The target is the ferredoxin subunit of a nitrite reductase or ring-hydroxylating dioxygenase. Its site combines a hydrophobic helix near the N-terminus with loops rich in histidine, lysine and arginine.

Target sequence: MSIFKAILGICETKPLAEAAWERRDGKVTIDLKAAPQLAAKGGGVYLRGKGLTKPVLVVRGDDNKLYAYENSCTHGHRKIDPVPGEGKLKCCSVNHSTFSYDGKPLSGPAKHDIKRYEVRENGGRLEIKIV

The starting 80-residue minibinder, our first lead: QSAKEKERIFIKLMGQLVPLYLKFDILVLKKDDDEPPSPELAKTMKKMIKVKKKFIRKLPDSEYVEDFKDHIVEFEQMLQ

The predicted pose of the binder on its target:
């Protein structure tokens, strides 16, 4: 990792290719075959663009379940990464707010839950209700 | 633009950003989640936006460009 990425608080998660997902009628749908980052526990991607007000973080939890969140720390509005093997999420700032998979703050300066979206996996696709 | 010239620009602009980030991190830690940014924090964030926009213009092929575009949006949302 570049020392500048650490200073700038740049997350490890990367944007998912636009071809791998769609937005329609208040829902986001991801083709899981086109998102290999979500195959392994502790993996993650984020979605941006296509009219999203804020990016959407998608994580394969250590429990092997898929989770989706508004990708914005409730303290400093920076992006969030999964912490593989620790069952939690972290804000990518030096202040290190952490959150449970339910989105509840666990440590650090954040006081409010991150917004969690309902998800449903069906036939190799992940549906995320963002409205 | 030569590789050496791009490196000089990169170092110069990162040299401007690093001190701003140190100040930003101190000020943001003092901020309550439910309050707008202080005048000093807002001023610091506006300076960071300005440097990031210059970085994007001068070094459009840098690996940092997409992150800086996101940061500008995030900072602008926080400043509203």
């Amino acid at each position: 990792m570049s020392i500048f990425k650490a200073i700038l608080g740049i997350c490890e998660t990367k944007p998912l290719a636009e071809a791998a997902w769609e937005r329609r009628d208040g829902k986001v749908t991801i083709d899981l075959k086109a998102a290999p980052q979500l195959a392994a526990k502790g993996g993650g991607v984020y979605l941006r663009g296509k009219g999203l007000t804020k990016p959407v973080l998608v994580v394969r939890g250590d429990d092997n379940k898929l989770y989706a969140y508004e990708n914005s720390c409730t303290h400093g509005h920076r992006k969030i990464d999964p912490v593989p093997g620790e069952g939690k999420l972290k804000c990518c700032s030096v202040n290190h707010s952490t959150f449970s998979y339910d989105g509840k703050p666990l440590s650090g300066p954040a006081k409010h839950d991150i917004k969690r979206y309902e998800v449903r996996e069906n036939g190799g696709r992940l549906e995320i209700k963002i409205v | 633009q030569s590789a050496k010239e791009k490196e000089r620009i990169f170092i110069k602009l990162m040299g401007q950003l690093v001190p701003l980030y140190l100040k930003f991190d101190i000020l943001v830690l003092k901020k309550d989640d439910d309050e707008p940014p202080s005048p000093e924090l807002a001023k610091t964030m506006k300076k960071m936006i300005k440097v990031k926009k210059k970085f994007i213009r001068k070094l459009p092929d840098s690996e940092y460009v997409e992150d800086f575009k996101d940061h500008i949006v995030e900072f602008e949302q926080m400043l509203q």

Every structure and binding effect here is computed, not measured. Each candidate mutates the current lead and is compared with it. Mutations are always in the binder, while three-letter residue names refer to the target unless marked as the binder's.

## Candidate 1

Q: Methionine 14 touches Phe4 and Leu8, aspartate 34 hydrogen-bonds to His112, and glutamine 77 to Thr53's backbone. Do methionine 14 to phenylalanine, aspartate 34 to glutamate and glutamine 77 to arginine strengthen or weaken binding?

A: They are predicted to weaken it. Phenylalanine adds Ile7, but glutamate loses the His112 bond, which may outweigh the extra packing.

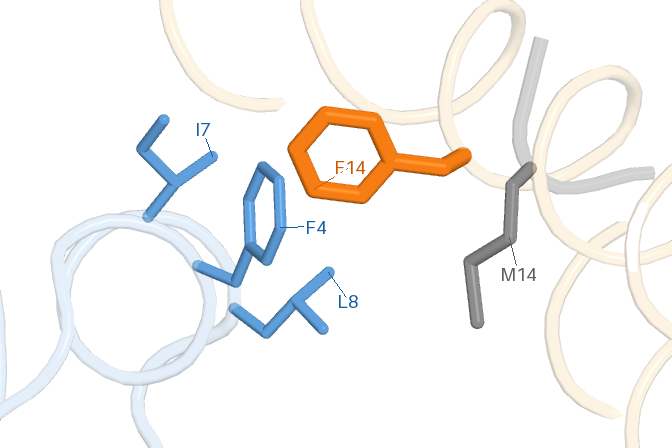
Methionine 14 to phenylalanine (old side chain gray, new orange), with target Phe4, Ile7 and Leu8 (blue). These views use one predicted model apiece and draw its polar contacts as dashes; the discussion ignores those that don't recur across predictions.

## Candidate 2

Q: Aspartate 33, in a loop, hydrogen-bonds to His75 and Lys111's backbone; glutamine 77 meets Thr53, and methionine 78 His77. Do aspartate 33 to threonine, glutamine 77 to tyrosine and methionine 78 to histidine help or hurt?

A: They hurt predicted binding. Threonine bonds to Thr74's backbone instead, and tyrosine only rests against Thr53 and Lys54, probably poor substitutes for the original bonds.

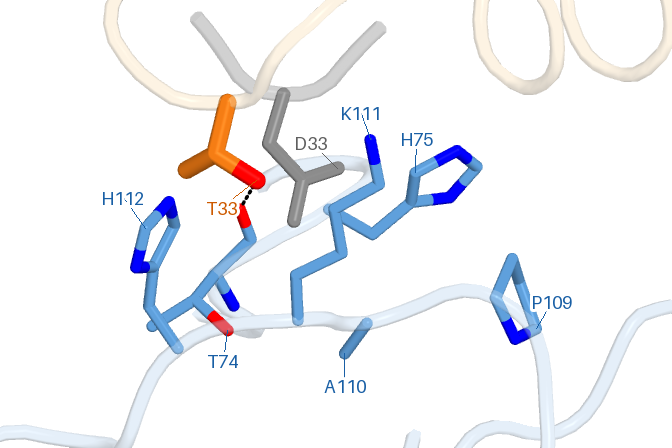
Aspartate 33 to threonine, with target Thr74, His75 and His112.

## Candidate 3

Q: Tyrosine 21 touches Leu8, phenylalanine 24 Arg78, and aspartate 33 His75. With budget only for improvements, do tyrosine 21 to glycine, phenylalanine 24 to glutamine and aspartate 33 to valine qualify?

A: They don't; predicted binding is about flat. New hydrogen bonds, from glutamine to Arg78 and valine's backbone to His77, may offset the losses.

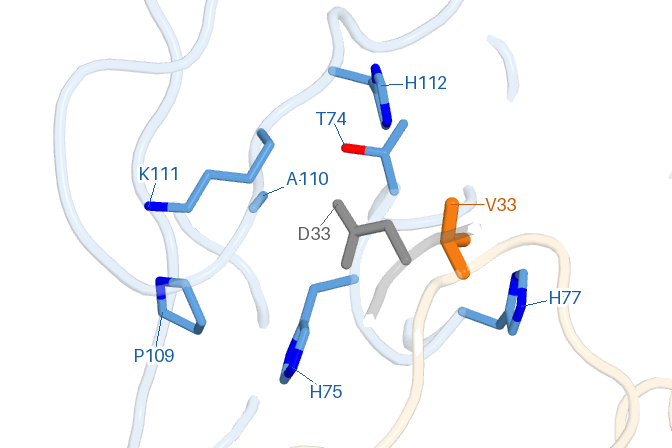
Aspartate 33 to valine, with target Thr74, His75 and His77.

## Candidate 4

Q: Phenylalanine 24 lies against Arg78, aspartate 25 against Val94, and aspartate 67 against Ile10. Do phenylalanine 24 to aspartate, aspartate 25 to valine and aspartate 67 to tryptophan strengthen or weaken binding?

A: They are predicted to weaken it. The new aspartate forms a salt bridge with Arg78 and tryptophan reaches Lys5, so the contacts offer no clear explanation.

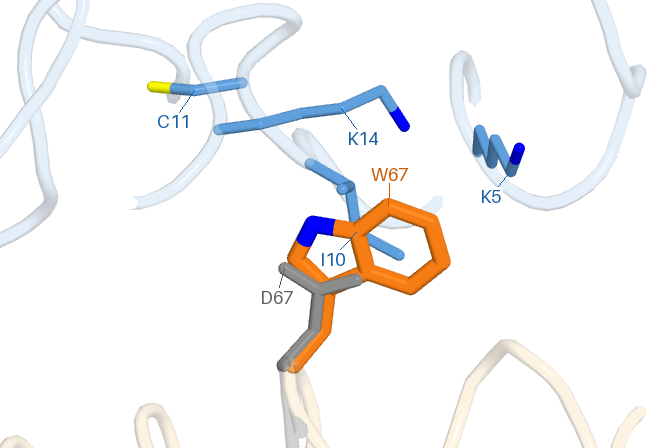
Aspartate 67 to tryptophan, with target Lys5 and Ile10.

## Candidate 5

Q: Tyrosine 21 meets Leu8, aspartate 25 meets Val94, and lysine 31 grazes His75. Do tyrosine 21 to phenylalanine, aspartate 25 to methionine and lysine 31 to histidine help or hurt?

A: They hurt modelled binding. Phenylalanine adds Ile7 and histidine engages His75, but binder Asp33 loses its His75 bond. Removing an acid near Arg78 may also cost something.

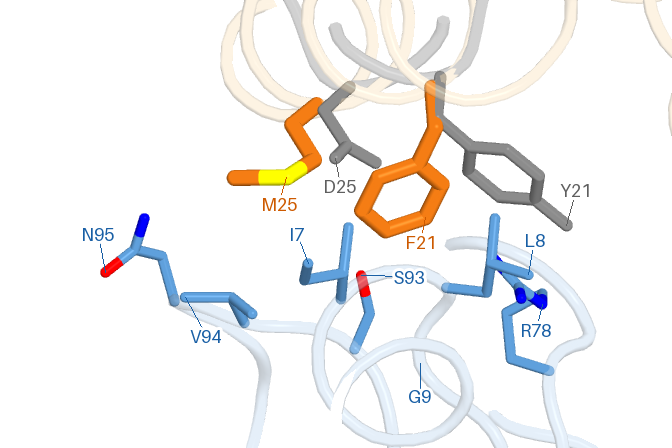
Tyrosine 21 to phenylalanine and aspartate 25 to methionine, with target Ile7, Leu8 and Val94.

## Candidate 6

Q: Phenylalanine 10 touches Phe4, valine 28's backbone bonds to His75, and glutamate 74 pairs with Lys79. Do phenylalanine 10 to arginine, valine 28 to tryptophan and glutamate 74 to serine qualify as an improvement?

A: They don't; predicted binding falls sharply. Tryptophan spreads across His75 to His77, apparently too little to repay the lost Phe4 packing and Lys79 salt bridge.

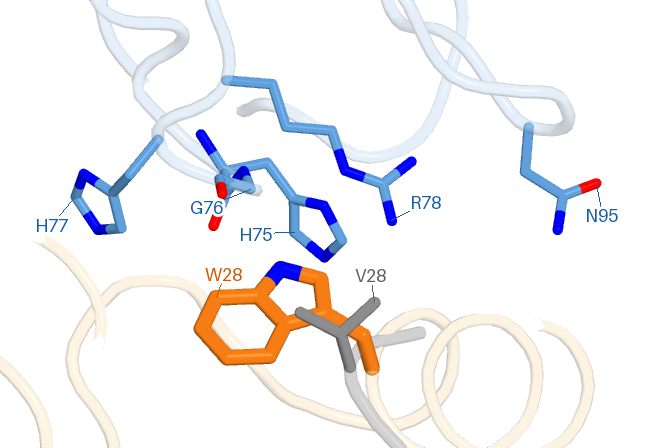
Valine 28 to tryptophan, with target His75, Gly76 and His77.

## Candidate 7

Q: Phenylalanine 24 touches Arg78, while glutamates 63 and 66 pair with Lys5 and Arg48. Do phenylalanine 24 to valine, glutamate 63 to leucine and glutamate 66 to lysine strengthen or weaken binding?

A: They are predicted to weaken it greatly. The binder cannot be placed reliably, so new contacts are unknown. Losing two acids and adding a positive charge plausibly clashes with this basic surface.

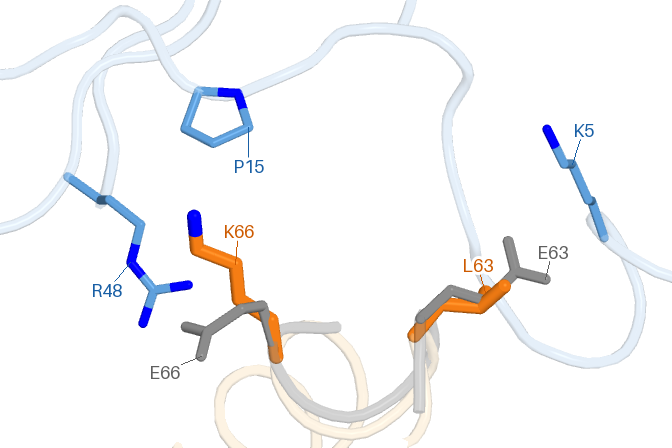
Glutamate 66 to lysine and glutamate 63 to leucine, with target Lys5 and Arg48.

## Candidate 8

Q: Aspartates 25, 33 and 67 contact Val94, His75 and Ile10, respectively. Do aspartate 25 to isoleucine, aspartate 33 to isoleucine and aspartate 67 to tryptophan help or hurt?

A: They hurt predicted binding badly. No trustworthy arrangement emerges, perhaps because three hydrophobic replacements erode the attraction between opposite charges.

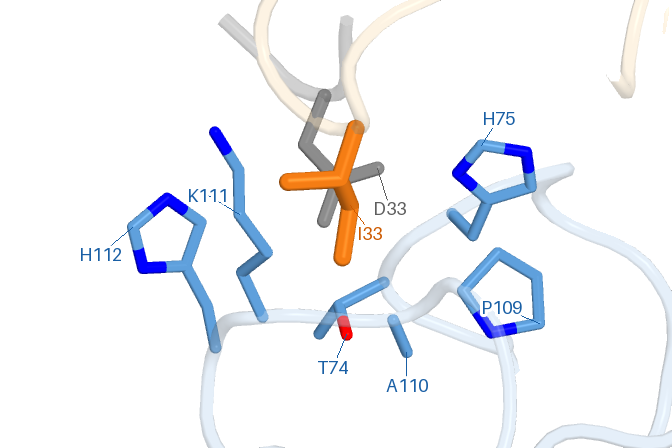
Aspartate 33 to isoleucine, overlaid on the earlier pose, with target His75, Lys111 and His112.

## Candidate 9

Q: Phenylalanine 10 touches Phe4; tyrosine 64 bonds to Ser2 and covers Phe4, Lys5, Leu8 and Ile10; glutamate 74 pairs with Lys79. Do phenylalanine 10 to isoleucine, tyrosine 64 to leucine and glutamate 74 to tryptophan merit the budget?

A: They don't; computed binding drops steeply. Tryptophan lies along His77 to Lys79 without a salt bridge, leucine keeps only Lys5, and isoleucine hardly reaches Phe4. Uncovering the hydrophobic patch probably contributes.

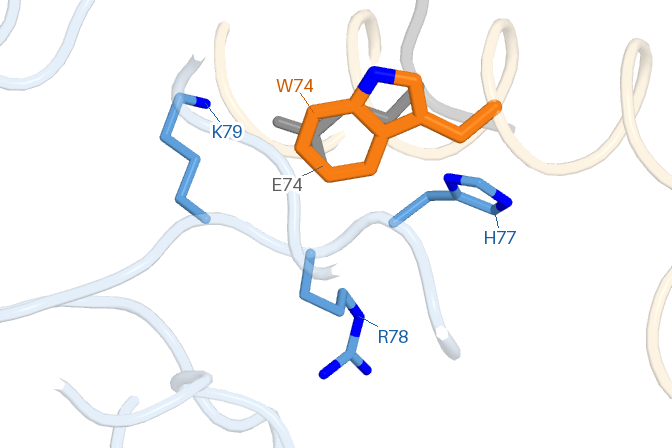
Glutamate 74 to tryptophan, with target His77, Arg78 and Lys79.

## Candidate 10

Q: Positions 11, 19 and 23 in the binder's first helix make no lasting target contact. Do isoleucine 11 to methionine, proline 19 to valine and lysine 23 to arginine strengthen or weaken binding?

A: They are predicted to strengthen it, and this becomes the current lead. Methionine reaches Phe4, while the others stay off the target. Removing proline may also steady the helix, though neither effect is isolated.

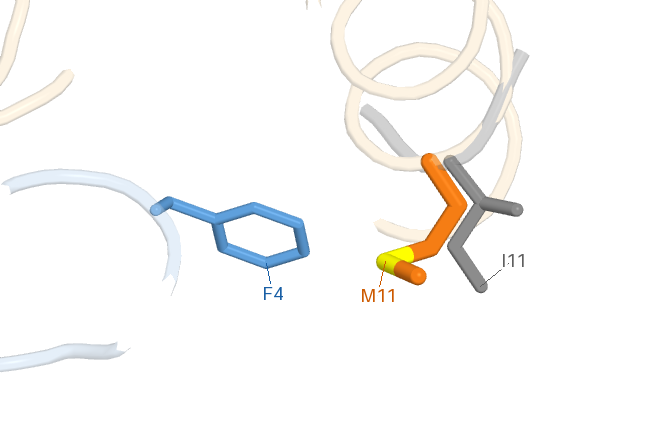
Isoleucine 11 to methionine, with target Phe4.

## Candidate 11

Q: Valine 28 bonds to His75, aspartate 33 to Lys111's backbone, and phenylalanine 75 brushes Arg78. Do valine 28 to glycine, aspartate 33 to threonine and phenylalanine 75 to glutamine help or hurt?

A: They hurt predicted binding. The binder shifts, threonine merely grazes His77, and bonds to Lys111 and His112 disappear. Flexible glycine may loosen the helix leading into the binder's loop.

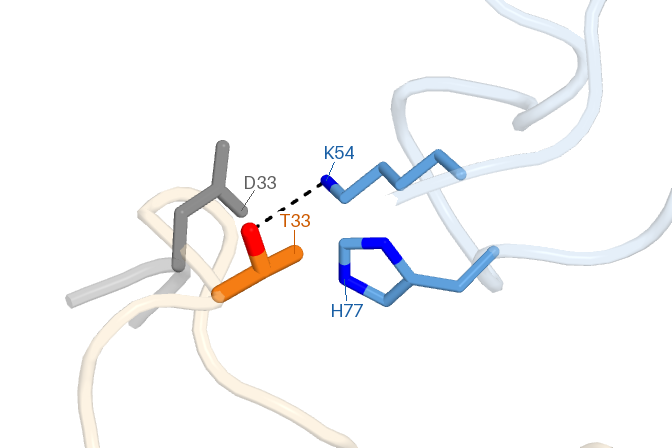
Aspartate 33 to threonine, the old binder overlaid on the new pose, with target Lys54 and His77.

## Candidate 12

Q: Valine 18 touches Phe4 and Ile7, glutamate 63 pairs with Lys5, and tyrosine 64 contacts Ser2, Phe4, Lys5 and Ile10. Do valine 18 to serine, glutamate 63 to arginine and tyrosine 64 to phenylalanine qualify as an improvement?

A: They don't; predicted binding goes down. Serine keeps only Ile7, phenylalanine only Ile10, and arginine sits near Lys5 and Lys14. Repulsion and thinner packing are both plausible causes.

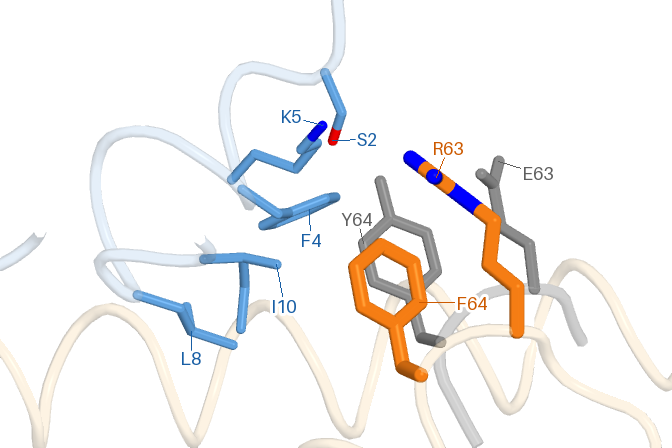
Tyrosine 64 to phenylalanine and glutamate 63 to arginine, with target Ser2, Lys5 and Ile10.

## Candidate 13

Q: Lysine 54, in the binder's second helix, has no stable target partner; glutamate 66 pairs with Arg48; phenylalanine 68 touches Leu8. Do lysine 54 to glutamate, glutamate 66 to alanine and phenylalanine 68 to leucine strengthen or weaken binding?

A: They are predicted to strengthen it, and all three join the current lead. The Arg48 and Leu8 contacts fade and the new glutamate finds no partner, leaving the gain largely unexplained.

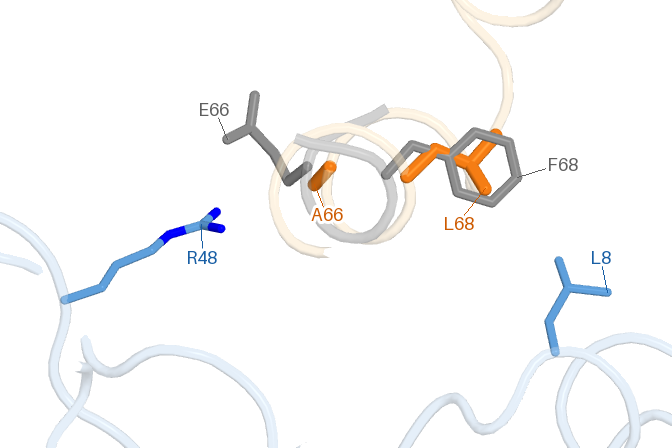
Glutamate 66 to alanine and phenylalanine 68 to leucine, with target Leu8 and Arg48.

## Candidate 14

Q: Tyrosine 21 covers Ile7 and Leu8, aspartate 33 bonds to His75 and Lys111, and aspartate 70 bridges Arg48 and Lys79. Do tyrosine 21 to glutamine, aspartate 33 to leucine and aspartate 70 to tryptophan help or hurt?

A: They hurt modelled binding severely. Glutamine touches Leu8 and Arg78, leucine Thr74 and His77, and tryptophan Pro15 and Arg48. Such packing probably cannot replace the salt bridges and hydrogen bonds.

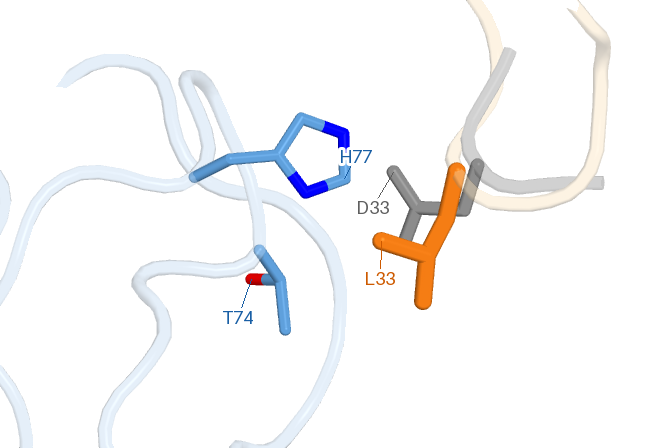
Aspartate 33 to leucine, the old binder overlaid on the new pose, with target Thr74 and His77.

## Candidate 15

Q: Tyrosine 21 bonds to Leu8's backbone, aspartate 34 to His112, and aspartate 67 touches Ile10. Do tyrosine 21 to leucine, aspartate 34 to isoleucine and aspartate 67 to valine merit the budget?

A: They don't; predicted binding plunges. The replacements touch Ile7, His77 and Ile10, respectively, but these side chains offer neither hydrogen bonds nor charge, a likely handicap here.

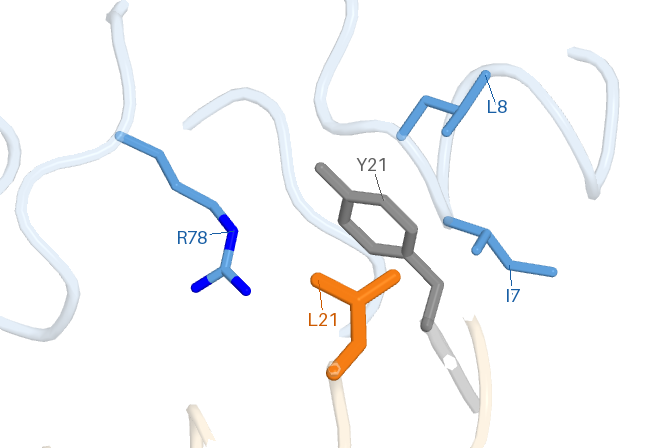
Tyrosine 21 to leucine, with target Ile7, Leu8 and Arg78.

## Candidate 16

Q: Isoleucine 26 and lysine 52 lack consistent target contacts, and alanine 66 skims Arg48. Do isoleucine 26 to lysine, lysine 52 to glutamine and alanine 66 to glutamate strengthen or weaken binding?

A: They are predicted to strengthen it greatly, making this the current lead. Glutamate restores the Arg48 salt bridge, and binder Asp67 gains one with Lys79. Better charge pairing probably helps, although the other two mutations may contribute without touching the target.

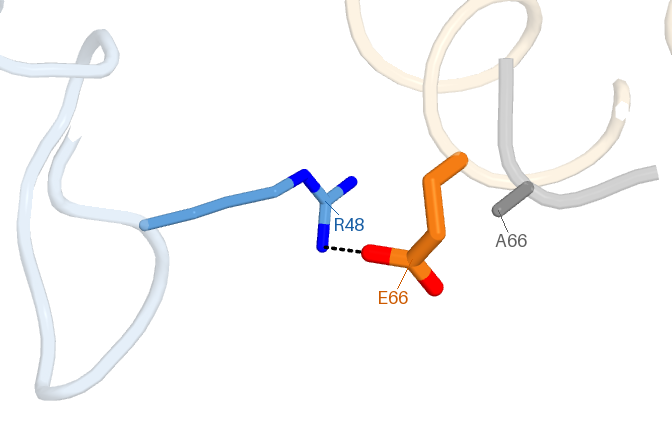
Alanine 66 to glutamate, with target Arg48.

## Candidate 17

Q: Aspartate 33 contacts His75, Lys111 and His112, aspartate 67 pairs with Lys79, and leucine 68 brushes Leu8. Do aspartate 33 to tyrosine, aspartate 67 to phenylalanine and leucine 68 to valine help or hurt?

A: They hurt predicted binding badly. Tyrosine meets Thr74 and His112, and phenylalanine Leu8 and Ile10, seemingly a poor trade for the Lys111 backbone bond and Lys79 bridge.

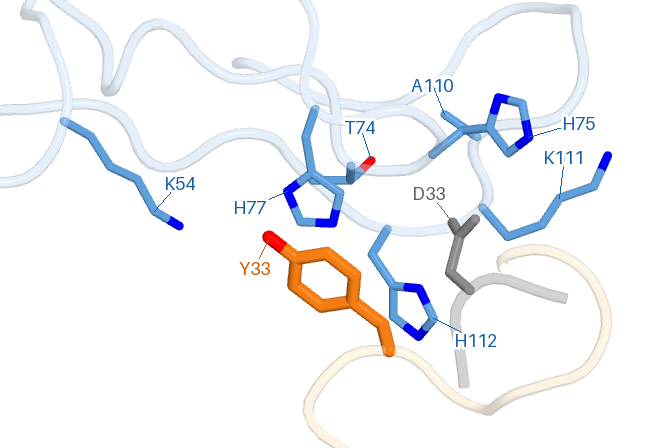
Aspartate 33 to tyrosine, with target Thr74, His75 and His112.

## Candidate 18

Q: Aspartates 25 and 32 pair with Arg78 and Lys111, and aspartate 34 bonds to His112. Do aspartate 25 to phenylalanine, aspartate 32 to tryptophan and aspartate 34 to glutamine qualify as an improvement?

A: They don't; computed binding falls sharply. Phenylalanine nestles among Leu8, Arg78, Ser93 and Val94, tryptophan meets His77, and glutamine disengages. The lost charge pairs likely matter more than the added bulk.

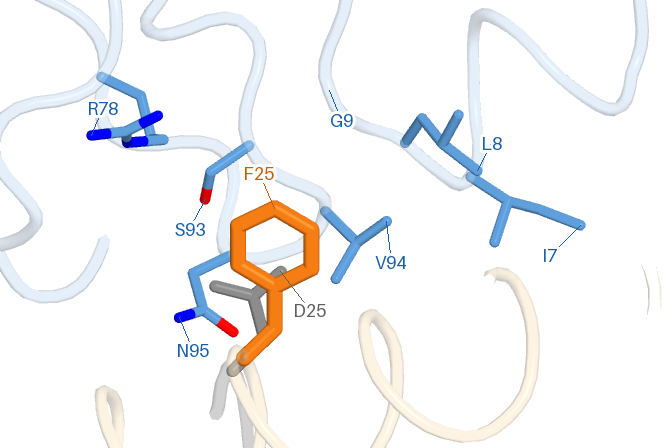
Aspartate 25 to phenylalanine, with target Leu8, Arg78 and Val94.

## What the target wants

Candidate 16 is the best overall, with predicted binding far better than the start. It carries binder Met11, Val19, Arg23, Lys26, Gln52, Glu54 and Leu68, with Glu66 restored.

Final sequence: QSAKEKERIFMKLMGQLVVLYLRFDKLVLKKDDDEPPSPELAKTMKKMIKVQKEFIRKLPDSEYVEDLKDHIVEFEQMLQ

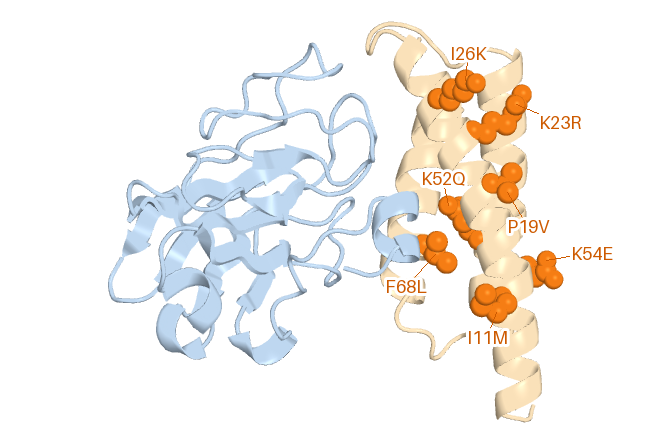
The final complex, with the target pale blue, the binder pale orange and side chains changed from the start as orange spheres.

The predictions favor hydrophobic side chains at binder positions 10, 11, 14, 18, 21 and 22, covering Phe4, Ile7 and Leu8. Tyrosine suits position 64, where it both covers this patch and bonds to Ser2.

Around that patch, they favor acids. In and just before the binder's third helix, position 63 pairs with Lys5, positions 66, 67 and 70 with Arg48 or Lys79, and position 74 with Lys54. Binder Asp25 pairs with Arg78, and the loop aspartates at 32 to 34 engage His75, Lys111 and His112.

The predictions discourage trading these acids for hydrophobic or positive residues, even when packing grows, although valine at 33 and alanine at 66 are each tolerated in one combination. Every predicted gain includes mutations at positions with no lasting target contact, making those worth exploring. Because the mutations come in threes, lessons about any single position remain inferences.